# Editing a minibinder against a cohesin domain-containing protein

The target is a cohesin domain-containing protein from the Bacteroidota/Chlorobiota group.

Target sequence: MSQRKTYRYKNLSVAVQDNEDVTFTVDFISDVNTSYTLVDIPGNNDPEIDDEGSALLGKGSDLRSEKTIVVCDVDNLADQEDRITINFLVNGEVIVPFDKPKSEEPRPIIVLKIKFPEP

Starting binder: MKVLLTILNDVEMKTVRKIRDALIREVGAKKVNAYPSHIIFRVKDSKLKERSVEIVKSFGVEFEAEDAQADN

A model of the two together, with the target as the first chain:
Amino acid sequence: MSQRKTYRYKNLSVAVQDNEDVTFTVDFISDVNTSYTLVDIPGNNDPEIDDEGSALLGKGSDLRSEKTIVVCDVDNLADQEDRITINFLVNGEVIVPFDKPKSEEPRPIIVLKIKFPEP
Amino acid sequence: MKVLLTILNDVEMKTVRKIRDALIREVGAKKVNAYPSHIIFRVKDSKLKERSVEIVKSFGVEFEAEDAQADN
Repeated sequence: MSQRKTYRYKNLSVAVQDNEDVTFTVDFISDVNTSYTLVDIPGNNDPEIDDEGSALLGKGSDLRSEKTIVVCDVDNLADQEDRITINFLVNGEVIVPFDKPKSEEPRPIIVLKIKFPEP
Repeated sequence: MKVLLTILNDVEMKTVRKIRDALIREVGAKKVNAYPSHIIFRVKDSKLKERSVEIVKSFGVEFEAEDAQADN
């Protein structure tokens, strides 16, 4: 049984104001049957996204002490798809336009490491 | 130190829970989020991260470990 491939996107930086609400979005362009995203933020609450959607991470000032770690587990892509195309967004802006052939890895694990500095 | 483990083979949630419990018990892992494809947790230092890796290896799981906060 082959190992799943992990794709890593490090050194992502999105400047946000102290009082700005920060929303993270997983937007599947490809049809997905099952995926799960954990967003590990500073503090004790870690947002989760089933398949696709948005999660409020908190205020910018609450997110500066360490990187936010996103782990997106694409467990089951629809059979008809031959590419895995996902936009990862912060406050409506695409920070990672993930686009890979399904034949390379049909069940990718995608890791984002995001800093939220002051402007 | 925040540790990210990415799990590369298919692992039942039952096994994931056993790994979670072992990490909590043996290295004092905190804020443990454990799923079949990945586990994120905090340990006091890099020595305990190394101990964590040895613990997870004992379950026969294929995985990659990293310092979640490191740039490399």

All structures and binding effects here are model predictions, and experiments might show something different.

## Candidate 1

The binder's Lys2, in its first strand, forms salt bridges with target Asp40 and Glu66. Is asparagine in place of Lys2 predicted to harm binding? No, it is advantageous, and this candidate becomes the parent, the design that further edits build on. Asn2 hydrogen-bonds to Asp40, and binder Ile40 gains contact with target Ile69. A short, neutral side chain may let this region settle closer.

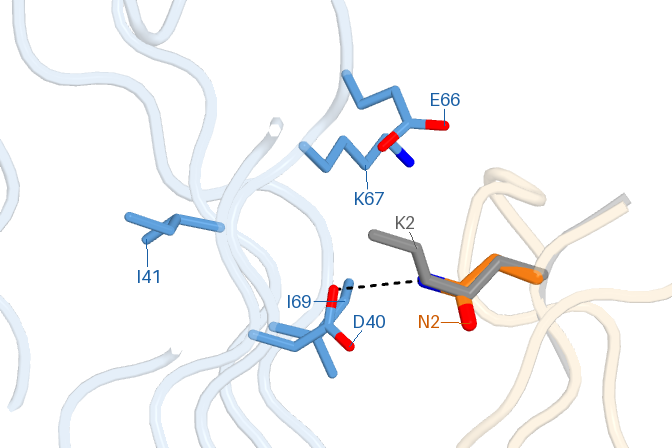
Asparagine in place of Lys2 near target Asp40 and Glu66, with the old side chain gray, the new one orange and target residues blue. Here and below, any dashes link polar atoms that lie close in one sampled model; the text counts only contacts that most of the models share.

## Candidate 2

Binder loop residue Ser37 hydrogen-bonds to target Asp73 and touches Ile109. Is glutamate in place of Ser37 predicted to bind more strongly? No, it appears far weaker. Glu37 pairs with target Arg4 but sits near Asp73 and Asp75, and the binder loses a backbone hydrogen bond to Arg4. Repulsion and crowding probably outweigh the new salt bridge.

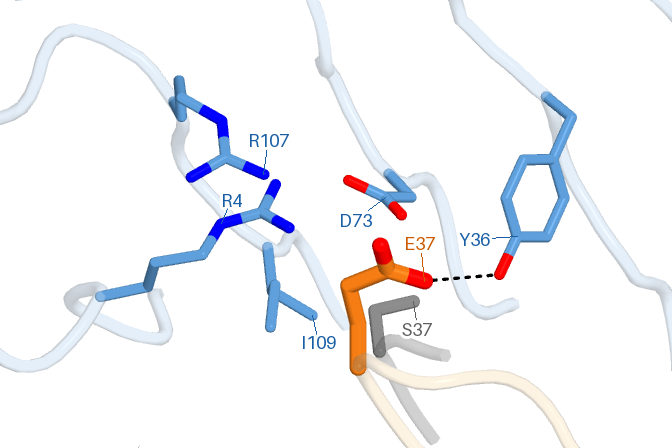
Glutamate in place of Ser37, with target Arg4, Asp73 and Ile109.

## Candidate 3

Lys49, in the binder's second helix, has no steady target contact. Does methionine in place of Lys49 leave predicted binding unchanged? No, binding goes up, and this becomes the parent. Met49 also stays clear, although binder Glu62 and Glu66 gain packing against target Gln3 and Arg8, respectively. The effect is presumably indirect.

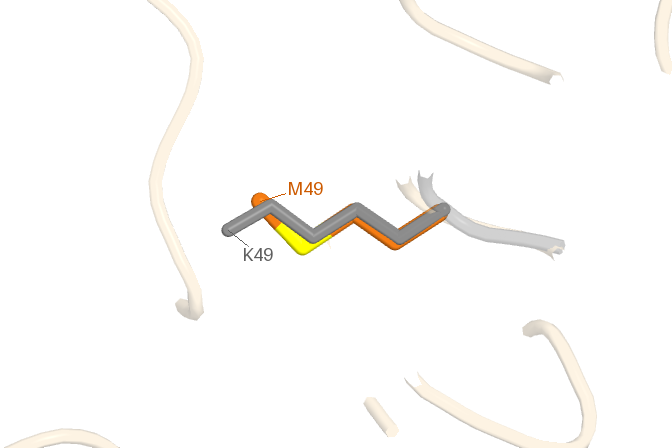
Methionine in place of Lys49, with no target residue close enough to draw.

## Candidate 4

His38, in the binder's third strand, rests against target Val71. True or false: with isoleucine in place of His38, predicted binding falls below the parent's. False; it is about the same, and the parent stays. Ile38 still touches Val71, while a few contacts elsewhere lapse. Greater hydrophobicity alone seems to offer little.

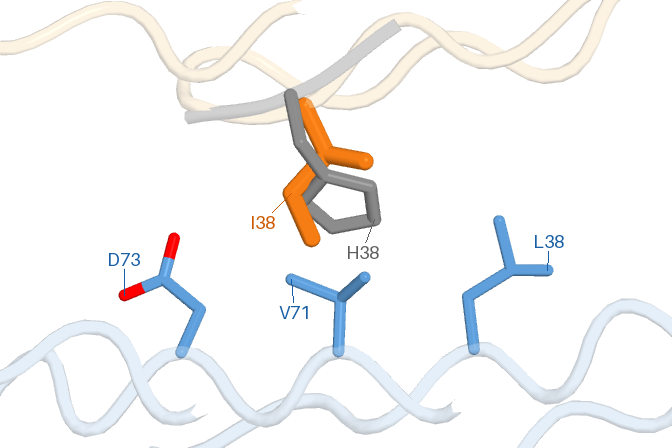
Isoleucine in place of His38, with target Leu38, Val71 and Asp73.

## Candidate 5

Binder loop residue Asn9 makes no lasting contact with the target. Is glutamine in place of Asn9 deleterious to predicted binding? Yes, it is. Gln9 makes none either, and binder Ser37 loses its packing against target Asp73. The contacts do not clearly explain the decline.

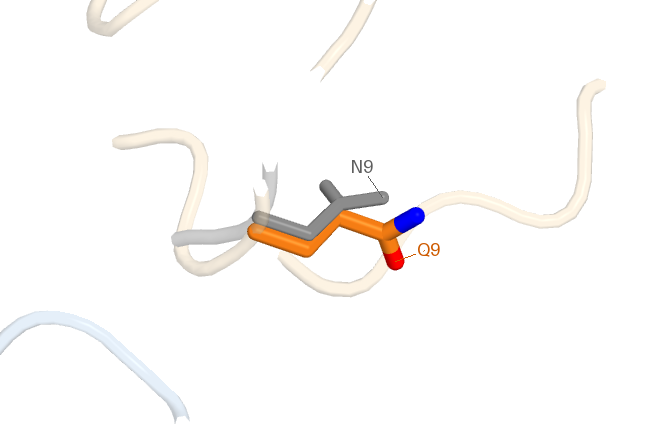
Glutamine in place of Asn9, with no target residue within drawing range.

## Candidate 6

On the binder's strands, Leu4 touches target Val71 and Val111, while Glu66 lies along target Arg8 and pairs with both Arg8 and Lys113. With isoleucine in place of Leu4 and aspartate in place of Glu66, is stronger binding predicted? No, it appears much weaker. Ile4 loses Val71; Asp66 keeps both salt bridges but loses the packing. Reduced reach may matter at either position, but the edits cannot be separated.

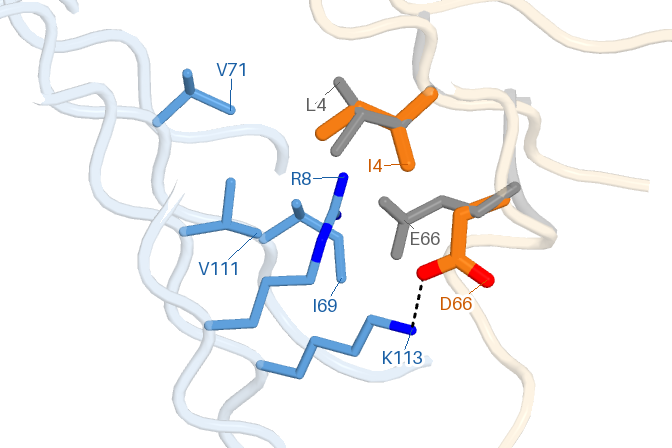
Isoleucine in place of Leu4 and aspartate in place of Glu66, with target Arg8, Val71, Val111 and Lys113.

## Candidate 7

In the binder's tail, Gln69 lies against target Glu66 and hydrogen-bonds to the Lys67 backbone, while Asp71 pairs with that lysine's charge. Do lysine in place of Gln69 and glutamine in place of Asp71 leave predicted binding unchanged? No, it drops sharply. The binder can no longer be placed reliably, so new contacts are unknown. Making the tail more positive beside Lys67 is a possible cause.

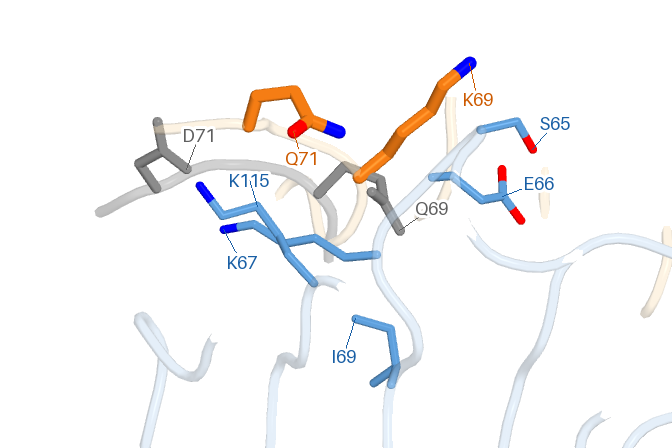
Lysine in place of Gln69 and glutamine in place of Asp71, with target Glu66 and Lys67.

## Candidate 8

Asn33, in the binder's second strand, touches target Leu38 and hydrogen-bonds to Asp46. True or false: with arginine in place of Asn33, the binder is expected to bind less well. True. Yet Arg33 keeps Leu38, forms salt bridges with target Asp46 and Glu48, and hydrogen-bonds to the Val39 backbone. These gains leave the result unexplained, though immobilizing a long, charged side chain may be costly.

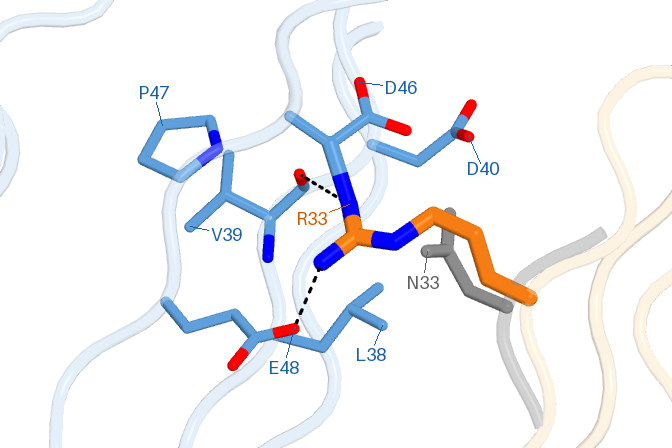
Arginine in place of Asn33, with target Leu38, Val39, Asp46 and Glu48.

## Candidate 9

Glu64, in the binder's fourth strand, forms a salt bridge with target Arg8. Is threonine in place of Glu64 predicted to be deleterious? Yes. Thr64 offers only a hydrogen bond, and binder Glu66 stops packing against Arg8. The arginine seems to prefer a charged partner.

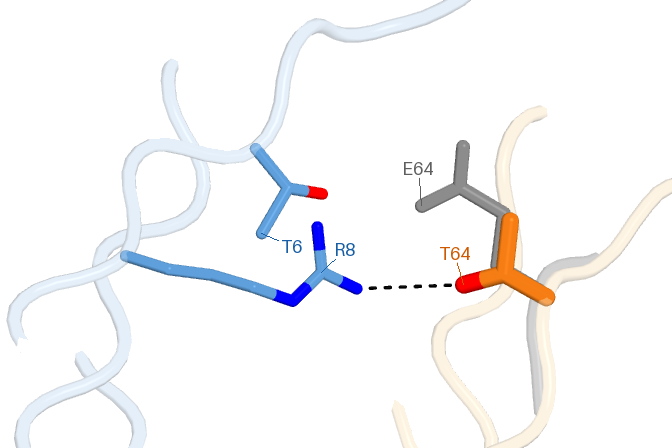
Threonine in place of Glu64, with target Thr6 and Arg8.

## Candidate 10

Binder loop residue Ala68 touches target Ile69, and its backbone hydrogen-bonds to Lys113. Is asparagine in place of Ala68 predicted to strengthen binding? No, it appears to weaken it. Asn68 still touches Ile69 but now bonds to Lys113 through its side chain. The extra bulk may displace the backbone.

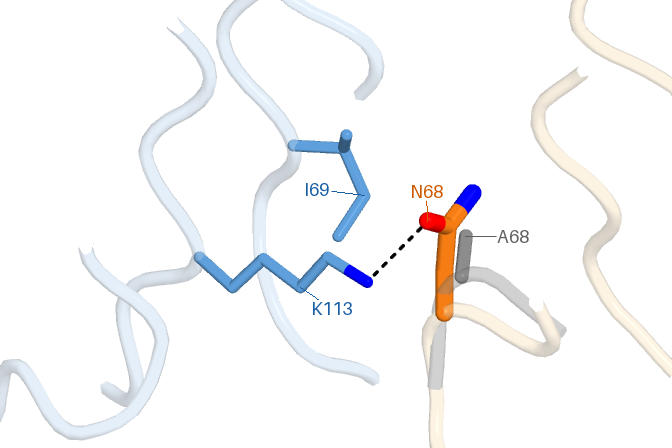
Asparagine in place of Ala68, with target Ile69 and Lys113.

## Candidate 11

Binder Glu66, again, pairs with target Arg8 and Lys113. Does asparagine in place of Glu66 leave computed binding unchanged? No, it falls steeply. Asn66 only grazes Arg8, and both salt bridges disappear. With this edit isolated, the loss suggests that glutamate's charge, length or both matter greatly.

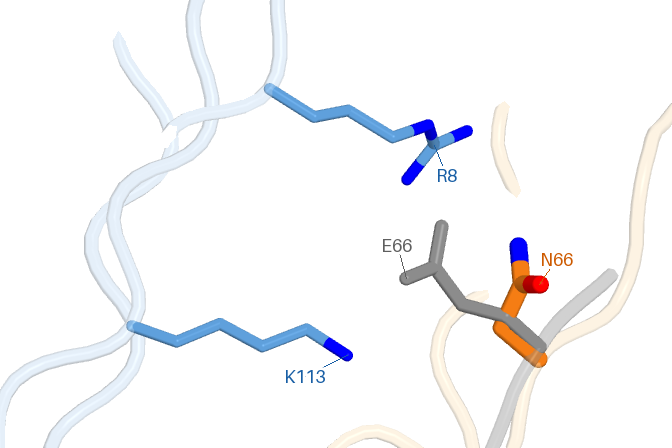
Asparagine in place of Glu66, with target Arg8 and Lys113.

## Candidate 12

Binder Leu4 covers target Val71 and Val111, and binder Ala68 meets target Ile69 and Lys113. True or false: with valine in place of Leu4 and valine in place of Ala68, predicted binding suffers. True, and severely. No trustworthy bound arrangement emerges. Shortening the leucine could leave a gap, and enlarging the alanine could cause crowding, but neither is isolated.

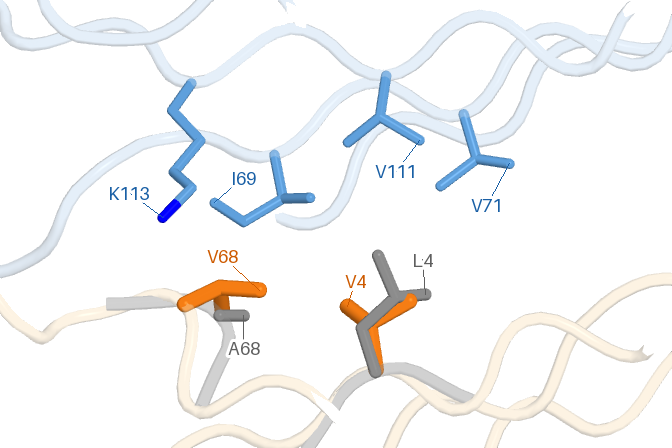
Valine in place of both Leu4 and Ala68, with target Ile69, Val71, Val111 and Lys113.

## Candidate 13

The parent still has His38 against target Val71. Is phenylalanine in place of His38 deleterious to modelled binding? No, it is advantageous, and this becomes the parent. Phe38 touches both Val71 and Leu38 on the target. A broad, nonpolar ring probably spans this patch better than histidine or isoleucine can.

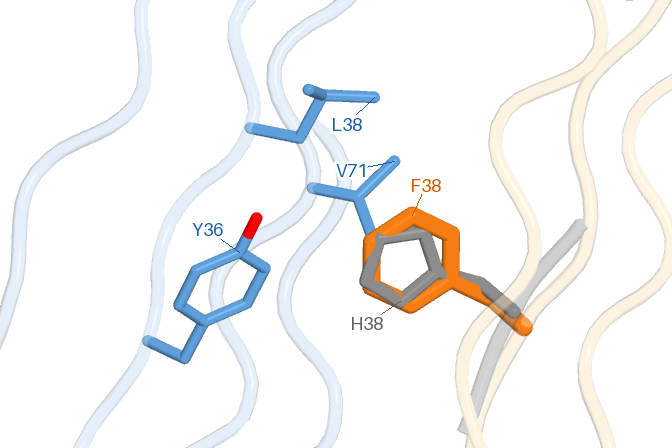
Phenylalanine in place of His38, with target Tyr36, Leu38 and Val71.

## Candidate 14

Met13, in the binder's first helix, stays off the target. Is leucine in place of Met13 predicted to bind more strongly? No, it appears comparable, so the parent stays. Leu13 also lacks steady contact, and one helix-friendly hydrophobic residue presumably serves as well as the other.

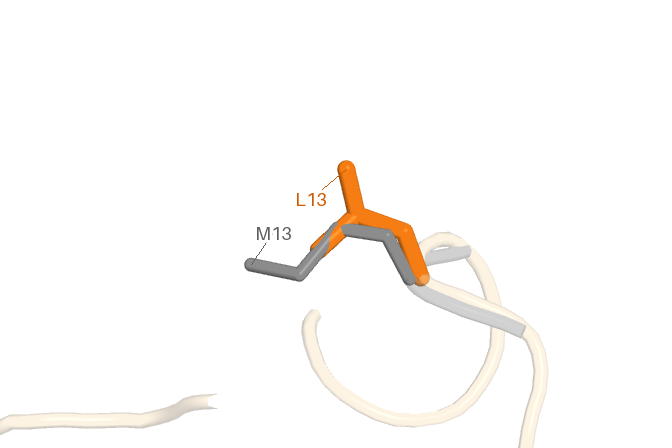
Leucine in place of Met13, with no target residue near enough to show.

## Candidate 15

The binder's Ile7, in its first strand, brushes target Ile109, and its loop residue Glu62 hydrogen-bonds to target Gln3. Do phenylalanine in place of Ile7 and threonine in place of Glu62 leave predicted binding unchanged? No, it rises, and this becomes the parent. Both new residues make only glancing contact, but binder Asp10 gains a salt bridge with target Arg4, while also approaching Asp75. A shift of that loop may help, though neither edit can be credited alone.

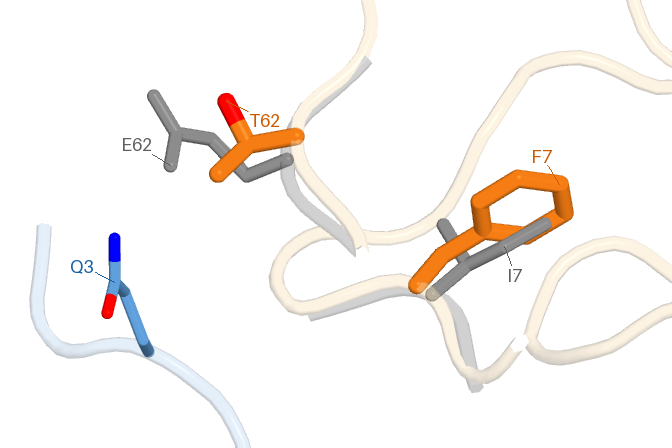
Phenylalanine in place of Ile7 and threonine in place of Glu62, with target Gln3.

## Candidate 16

Tyr35, in the binder's second strand, lies against target Tyr36 and Leu38 and hydrogen-bonds to Glu48. True or false: with lysine in place of Tyr35, predicted binding weakens. False; it holds about level, and the parent stays. Lys35 keeps only Tyr36, while binder Thr6 gains a hydrogen bond to target Arg8. The ring seems dispensable.

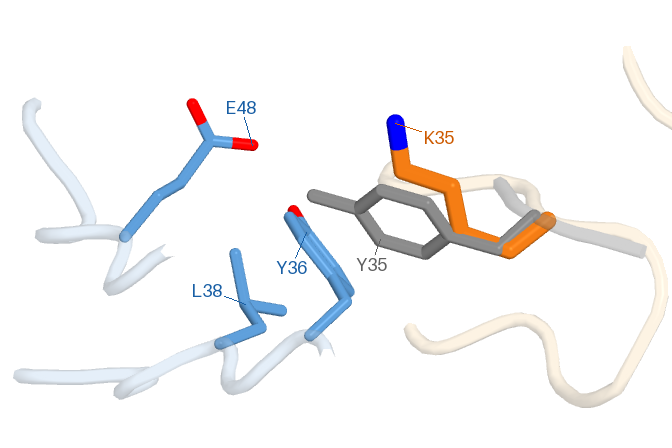
Lysine in place of Tyr35, with target Tyr36, Leu38 and Glu48.

## Candidate 17

Binder loop residue Asp10 pairs with target Arg4 and Arg107 but lies near Asp75. Is tyrosine in place of Asp10 predicted to be deleterious? Yes. Tyr10 merely skims Arg107. Losing the salt bridges probably costs more than relieving the repulsion saves.

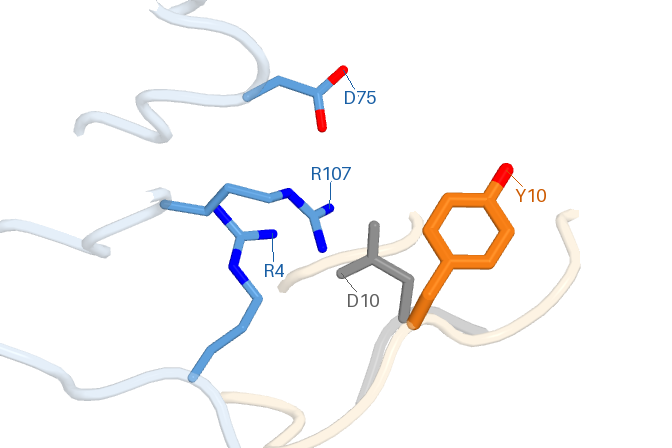
Tyrosine in place of Asp10, with target Arg4, Asp75 and Arg107.

## What the target wants

The best design is candidate 15, which carries Asn2, Phe7, Phe38, Met49 and Thr62. It has a confidently modelled interface and is predicted to bind far better than the starting binder.

Final binder: MNVLLTFLNDVEMKTVRKIRDALIREVGAKKVNAYPSFIIFRVKDSKLMERSVEIVKSFGVTFEAEDAQADN

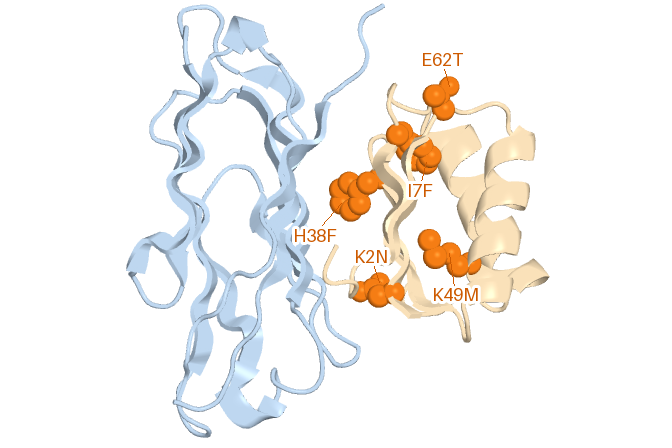
The final complex, with the target pale blue, the binder pale orange and side chains that differ from the start as orange spheres.

The predictions favor a hydrophobic center on the target's strands. Binder Phe38 covers target Tyr36, Leu38 and Val71, and binder Leu4 meets Val71 and Val111. Leucine is the safer choice at position 4, although its replacements appear only in paired edits.

Around this center, they favor acidic binder residues facing the target's basic ones: Glu64 at Arg8, Glu66 at Arg8 and Lys113, Asp10 at Arg4 and Arg107, and, less certainly, Asp71 at Lys67. Near the target's acids, they favor compact, neutral, polar residues: Asn2 at Asp40, Asn33 at Asp46 and Ser37 at Asp73. Binder position 68 suits a small alanine, while position 35 accepts tyrosine or lysine.

The modelled outcomes argue against removing those acidic partners, placing an acid at binder position 37, or enlarging positions 33 and 68. Extra salt bridges do not guarantee better predicted binding, and even residues off the interface can shift it.